# Designing a minibinder for Nocardia RNA polymerase subunit beta

The target is DNA-directed RNA polymerase subunit beta from Nocardia, possibly a single domain of it.

Target sequence: MDNTQALQSRRDAVLELERRFYQVRCGLPAHIRPDWARIEFVVGSVGAVTMPAHIGAPVKVHLKERPHGRLGPIISHPRSKRWTFLVCPDLPGDQALFAELFRHNVTVAPCGSEIALPSPGASPVGYREWVYKPTDGFRPAGTEVIAAFRWCLSRQNPVTW

Starting binder: MSFKELIKAMKKENKKILKKILKEKYPDLTEDEIDRFVDYVFDFIYDQIFEDIDPSDEIDFEDILKQFLKYLKFYIKKA

Structure prediction before any mutation:
Amino acid sequence: MDNTQALQSRRDAVLELERRFYQVRCGLPAHIRPDWARIEFVVGSVGAVTMPAHIGAPVKVHLKERPHGRLGPIISHPRSKRWTFLVCPDLPGDQALFAELFRHNVTVAPCGSEIALPSPGASPVGYREWVYKPTDGFRPAGTEVIAAFRWCLSRQNPVTW
Amino acid sequence: MSFKELIKAMKKENKKILKKILKEKYPDLTEDEIDRFVDYVFDFIYDQIFEDIDPSDEIDFEDILKQFLKYLKFYIKKA
């Protein structure tokens, strides 16, 4: 009885420390789902763009290699083989844009949707993890991530001579 | 019906609805592009919910439907 309560109290304290790190240091409005011991945020002031990992990898490289380039937070979803880029949300609701993104399985998270963040002590191998863990509040604009995506696609399309 | 079987059935019906709506809203997309995207969205939502927990009776099916409806509304909304 006491051992079970002590383990739960320690787990809860570790979760709250990481939630506070996300909120205070990273500017992510994180909350805990106690039924799942999961840290999440609701899309609003922070946005998310998710793409297949094989597209996300060169996008990450391009964002870093730009003049004055910085990486923002990037989450890996190993089961679905996707990466989620956390962004400052500035993408328009544009059918032409969404059709372009659909062709490549790129999704923009809707305002009000919940995004799970890597949570301490609960993730075995193959679960959600950081590709690039945030250490401050920096996030690229959603439009910057989409521009990097478009640039990477233009370099990957073969040119027939 | 098991929990996994219920999720599979819900996923199939929601895929049909999303595919029909997407064909009407995005006529420039091919059938194969729509099929891949629908499969990708539902598989991602499912994996996002269950990636780090065991499926159980405690999983709220309304959370899955709420996420799907938010994506559906967002993508079919006229800008």

All structures and outcomes here are computed predictions, and none has been confirmed by experiment.

## Design 1

What does F37K/I53L, in helix 2, do to the starting binder?

Prediction: Binding is stronger, and this design becomes the incumbent, the best so far. Phe37 only packed against target Phe102. Lys37 keeps that contact, reaches Arg103, and hydrogen-bonds to both backbones and to Asn105. Leu53 rests on target Trp36, as isoleucine did. The lysine's polar tip plausibly explains the gain, though it is not tested alone.

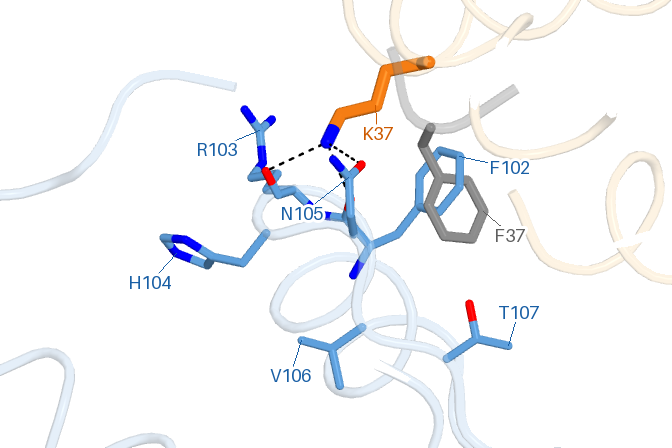
F37K near target Phe102, Arg103 and Asn105, with the old side chain gray, the new one orange and target residues blue. Throughout, dashed lines are the polar contacts of just the one model drawn; the text goes by what most predictions agree on, which may be fewer bonds.

## Design 2

How does L22I/D28Y, in helix 1 and the following loop, compare?

Prediction: It scores far below the incumbent, with no reliable placement on the target. Leu22 packed against target Phe102, and Asp28 formed a salt bridge with Arg103. Uncharged tyrosine cannot preserve that bridge, one possible cause.

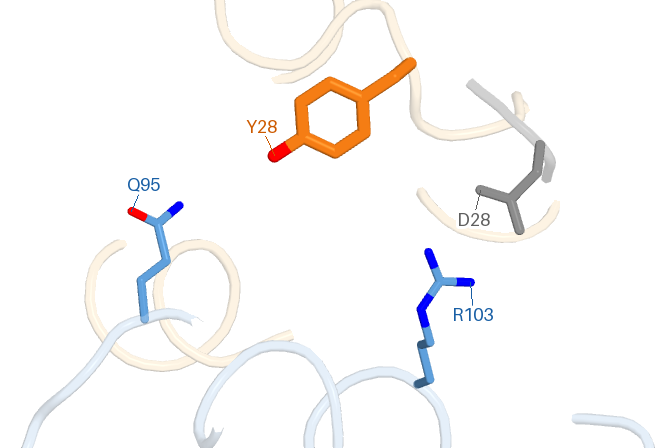
D28Y laid onto the incumbent's pose, beside target Gln95 and Arg103.

## Design 3

What happens with D28Q/E51D?

Prediction: Binding is much weaker, and no dependable pose emerges. Glutamine removes the charge that paired with target Arg103. In helix 2, Glu51 hydrogen-bonded to target His77 and the Arg128 backbone, which the shorter aspartate may not reach. Either substitution could be responsible.

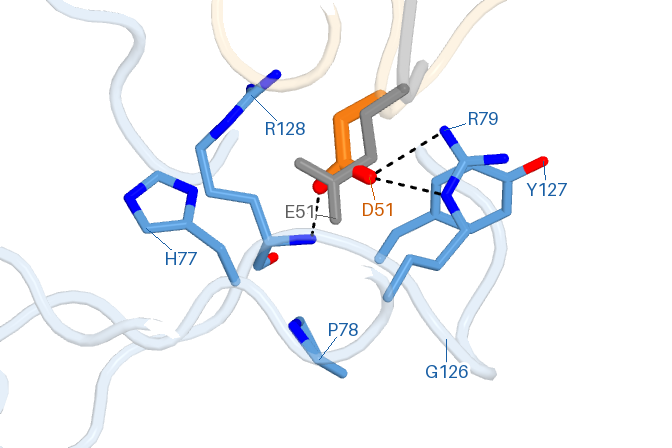
E51D near target His77, Tyr127 and Arg128.

## Design 4

How does the binder respond to E51F/F74L, in helices 2 and 3?

Prediction: The pair is expected to reduce affinity. Phe51 lies against target Arg79 and Tyr127 but cannot make glutamate's side-chain hydrogen bonds. Leu74 keeps target Pro110 and exchanges Phe98 and Thr107 for Ser113. The ring at 51 may fit poorly, but the two effects cannot be separated.

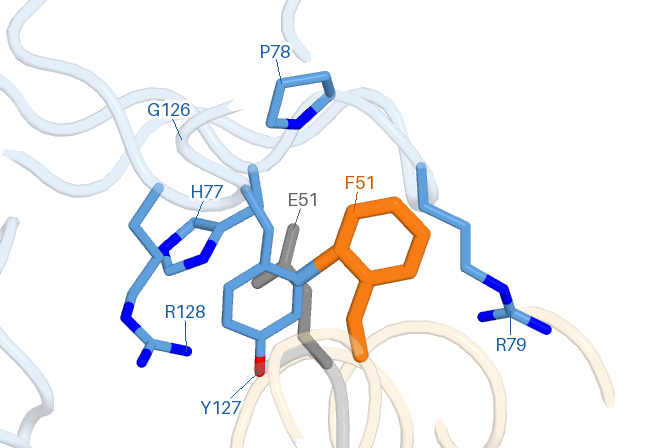
E51F near target His77, Arg79 and Tyr127.

## Design 5

What follows from E33R/E51I, both in helix 2?

Prediction: The calculation strongly disfavors it and yields no trustworthy pose. Glu33 has no consistent target contact in the incumbent, though reversing its charge could repel target Arg103, its partner in the starting design. Ile51 leaves no polar group for target His77.

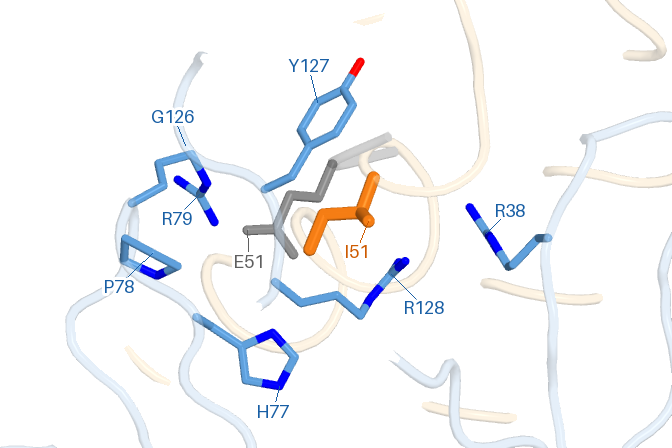
E51I laid onto the incumbent's pose, near target His77, Tyr127 and Arg128.

## Design 6

What is the effect of F74M/K78Q in helix 3?

Prediction: Binding is essentially unchanged, so the incumbent stays. Met74 keeps target Pro110 and trades Phe98 and Thr107 for Ser113. Gln78 gives up lysine's hydrogen bond to the target Gly93 backbone but bonds to Gln95 and Val108 and packs on Phe98 and Thr107. Gains and losses may cancel.

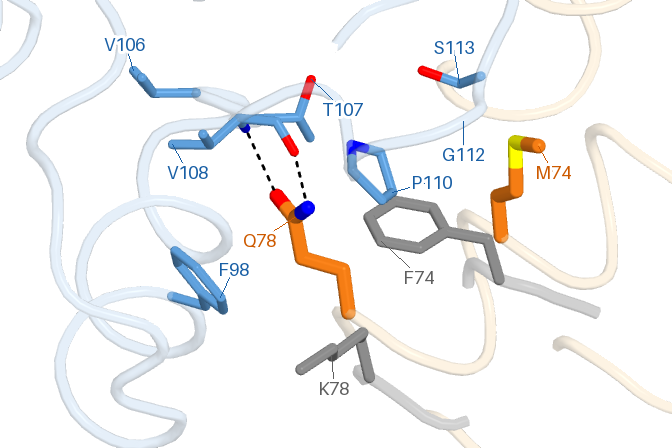
F74M/K78Q near target Phe98, Val108, Pro110 and Ser113.

## Design 7

Where does L29I/Y71N leave the binder?

Prediction: It scores far below the incumbent, and its position on the target is uncertain. Loop residue Leu29 only grazed target Arg103, while Tyr71 in helix 3 hydrogen-bonded to the Glu114 backbone. Asparagine may be too short to replace it, although isoleucine could also disturb the loop.

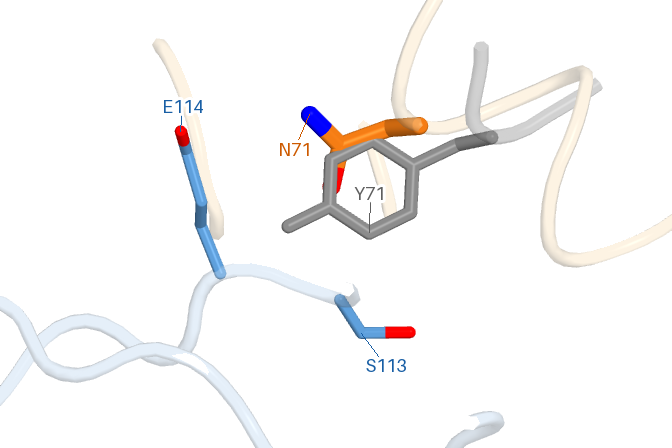
Y71N beside target Ser113 and Glu114.

## Design 8

How does Y40F/Q48M, in helix 2, fare?

Prediction: It scores about level with the incumbent and is not kept. Without the hydroxyl, Phe40 loses hydrogen bonds to target Asn105 and Thr107 but packs against both. Met48 retains the bond from its own backbone to target Arg38. The tyrosine's hydrogen bonds appear dispensable.

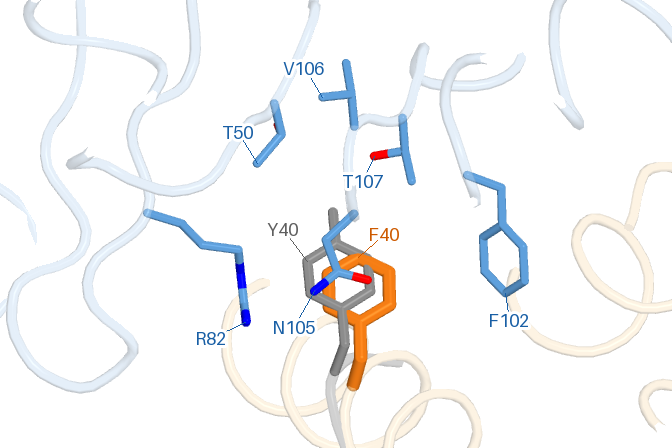
Y40F near target Phe102, Asn105 and Thr107.

## Design 9

What about Y40N/K78Q?

Prediction: This pair is expected to enhance affinity and becomes the incumbent. Asn40 gives up tyrosine's contacts with target Phe102 and Thr107, and its amide hydrogen-bonds to Arg82 and Asn105. Gln78 again bonds to target Gln95 and Val108. K78Q brought no net gain beside F74M, so the small polar residue at 40 may matter, but neither substitution is isolated.

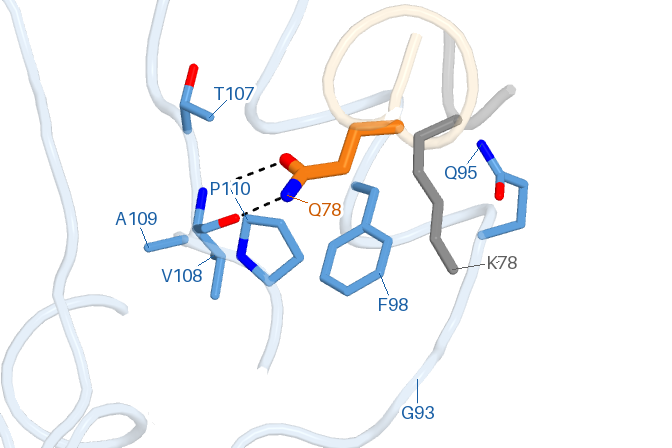
K78Q near target Gln95, Phe98 and Val108.

## Design 10

What does L22I/Q48I do?

Prediction: It is computed to be unfavorable. Ile22 still packs on target Phe102. Ile48 loses the backbone hydrogen bond to target Arg38 and only brushes Arg38 and Arg128. Unbranched methionine kept that bond, so branching near the backbone may distort this part of helix 2.

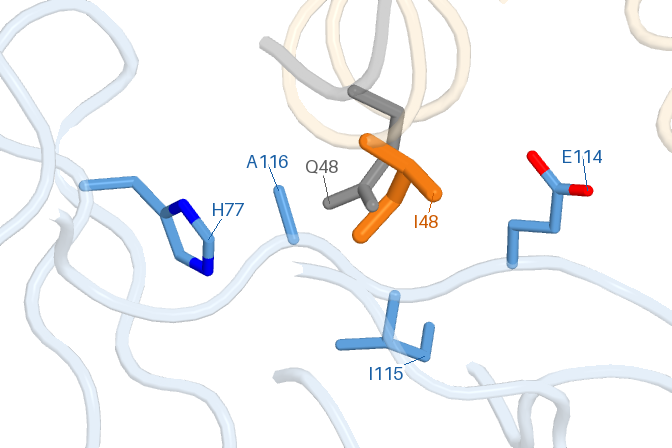
Q48I near target His77, Glu114 and Ala116.

## Design 11

How does D43V/E51Y, in helix 2, compare?

Prediction: Binding is far weaker. Val43 touches target Ser80 in place of aspartate's salt bridge with Arg79. Tyr51 packs on target Arg79 and Tyr127, losing the bonds to His77 and Arg128. Removing two acids from this arginine-rich patch may be costly, as may the bulky ring.

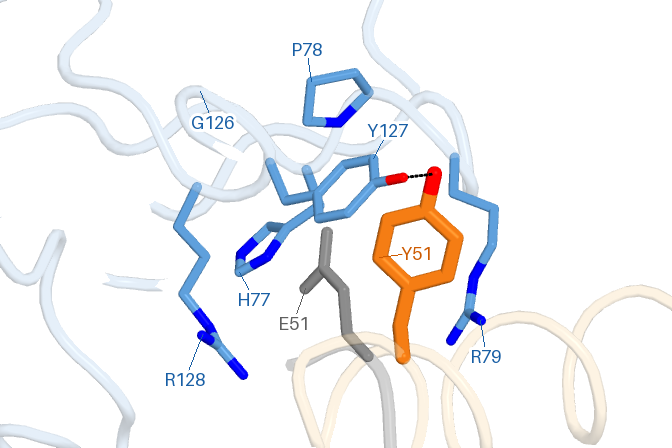
E51Y near target Arg79, Tyr127 and Arg128.

## Design 12

What comes of P55G/I59L, in the loop between helices 2 and 3?

Prediction: The calculation favors it, making it the incumbent. Neither original residue had a persistent target contact. Gly55 has none either, and Leu59 just brushes target Trp36. The contacts do not explain the gain; a more flexible loop might let the helices settle better.

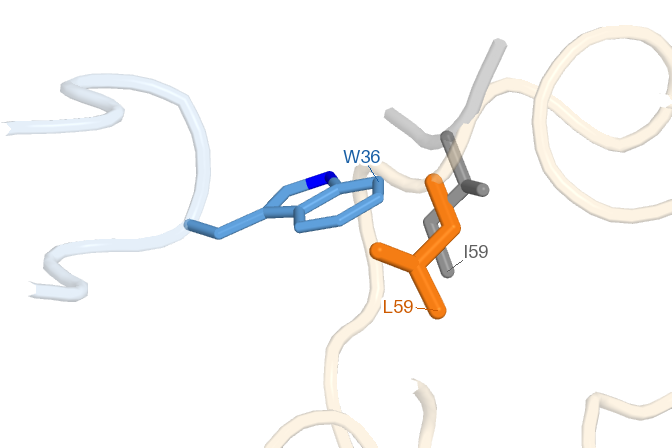
I59L beside target Trp36.

## Design 13

What is the result of L53Y/L59Y?

Prediction: It scores below the incumbent. Tyr59 now packs on target Trp36, but Tyr53 leaves that ring and only skims Tyr127. Binder Tyr71 also loses a hydrogen bond to target Glu114. Compact aliphatic side chains may fit around the tryptophan better than a pair of rings.

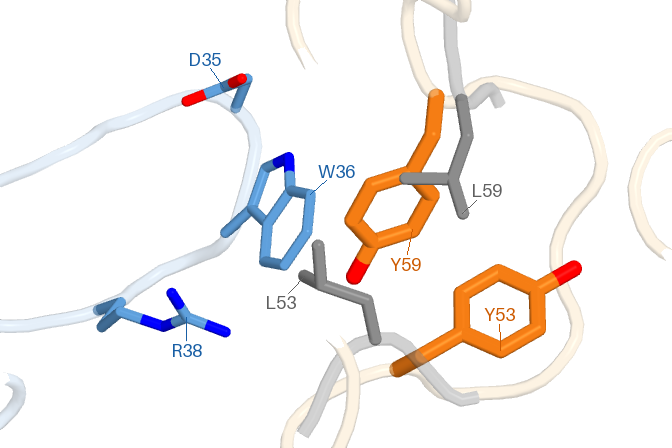
L53Y/L59Y near target Asp35, Trp36 and Arg38.

## Design 14

How does F3L/Y71E, in helices 1 and 3, perform?

Prediction: It is expected to reduce affinity. Position 3 makes no lasting target contact before or after. Tyr71 packed on target Ser113 and bonded to Glu114, whereas Glu71 only hydrogen-bonds to Ser113. Losing the ring and its reach may hurt, as in design 7, though Leu3 could affect the fold.

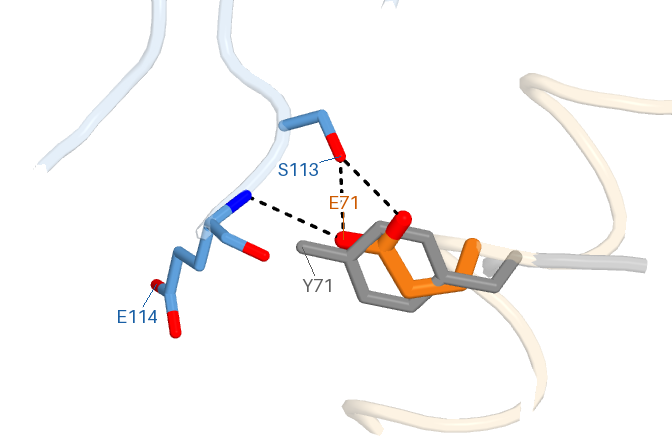
Y71E beside target Ser113 and Glu114.

## Design 15

What happens with F50D/D63L, in helices 2 and 3?

Prediction: Binding is weaker, and the pose shifts. Phe50 hardly touched target Arg38, while Asp50 forms a salt bridge with Arg79. Leu63 packs on target Trp36 at the expense of aspartate's bridge with Arg33. That lost bridge may have helped hold the binder in position.

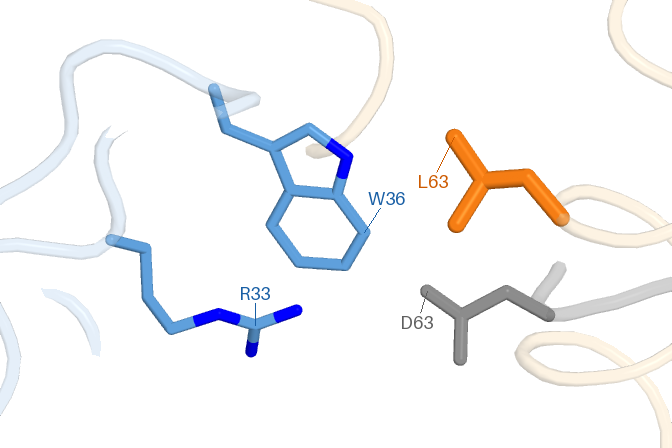
D63L beside target Arg33 and Trp36.

## Design 16

What does E51T/F74M do?

Prediction: It is computed to be favorable and becomes the incumbent. Thr51 gives up hydrogen bonds to target His77 and Arg128 and packs on Arg79 and Tyr127. Met74 keeps phenylalanine's contacts with target Pro110 and Ser113, while binder Phe44 gains target His77 and Ser80. Glutamate's bonds are thus not essential. A small, neutral, polar residue may suit position 51, but methionine could share the credit.

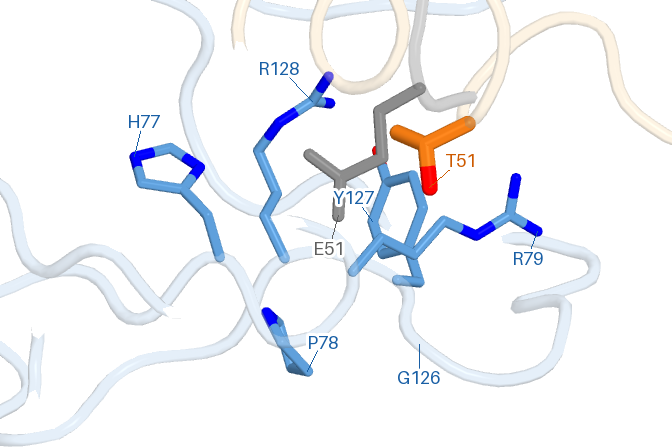
E51T near target His77, Arg79 and Tyr127.

## The best design

Design 16 is the best overall, with a confidently modelled interface and far stronger predicted binding than the start. It carries F37K/Y40N/E51T/I53L/P55G/I59L/F74M/K78Q.

Final binder: MSFKELIKAMKKENKKILKKILKEKYPDLTEDEIDRKVDNVFDFIYDQIFTDLDGSDELDFEDILKQFLKYLKMYIKQA

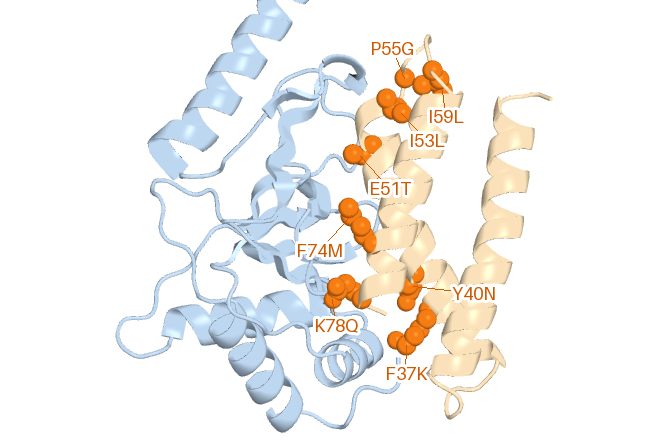
The final complex, with the target pale blue, the binder pale orange and substituted side chains as orange spheres.

## What the predictions favor

Because substitutions came in pairs, these preferences are inferences. Around target Phe102, the predictions favor packing from binder Leu22, Tyr26 and Val41, with polar Lys37 and Asn40 alongside. Binder Phe44 covers target Thr50, His77 and Arg82, while Ile49 and Leu53 give target Trp36 aliphatic partners. Helix 3 does well with tyrosine at 71, methionine or phenylalanine at 74 against target Pro110, and glutamine at 78 against Phe98 and Val108.

The target's arginines pair with binder acids: Arg103 with Asp28, Arg38 and Arg128 with Asp52, Arg79 with Asp54, and Arg33 with Asp63. Binder position 51 is an exception, since the best design has threonine there.

The calculations argue against removing the charge at binder positions 28 or 63, replacing Tyr71 with a shorter polar residue, placing isoleucine at 22 or 48, and putting tyrosines at both 53 and 59. Designs with aspartate, isoleucine or an aromatic ring at 51 all have weaker predicted binding.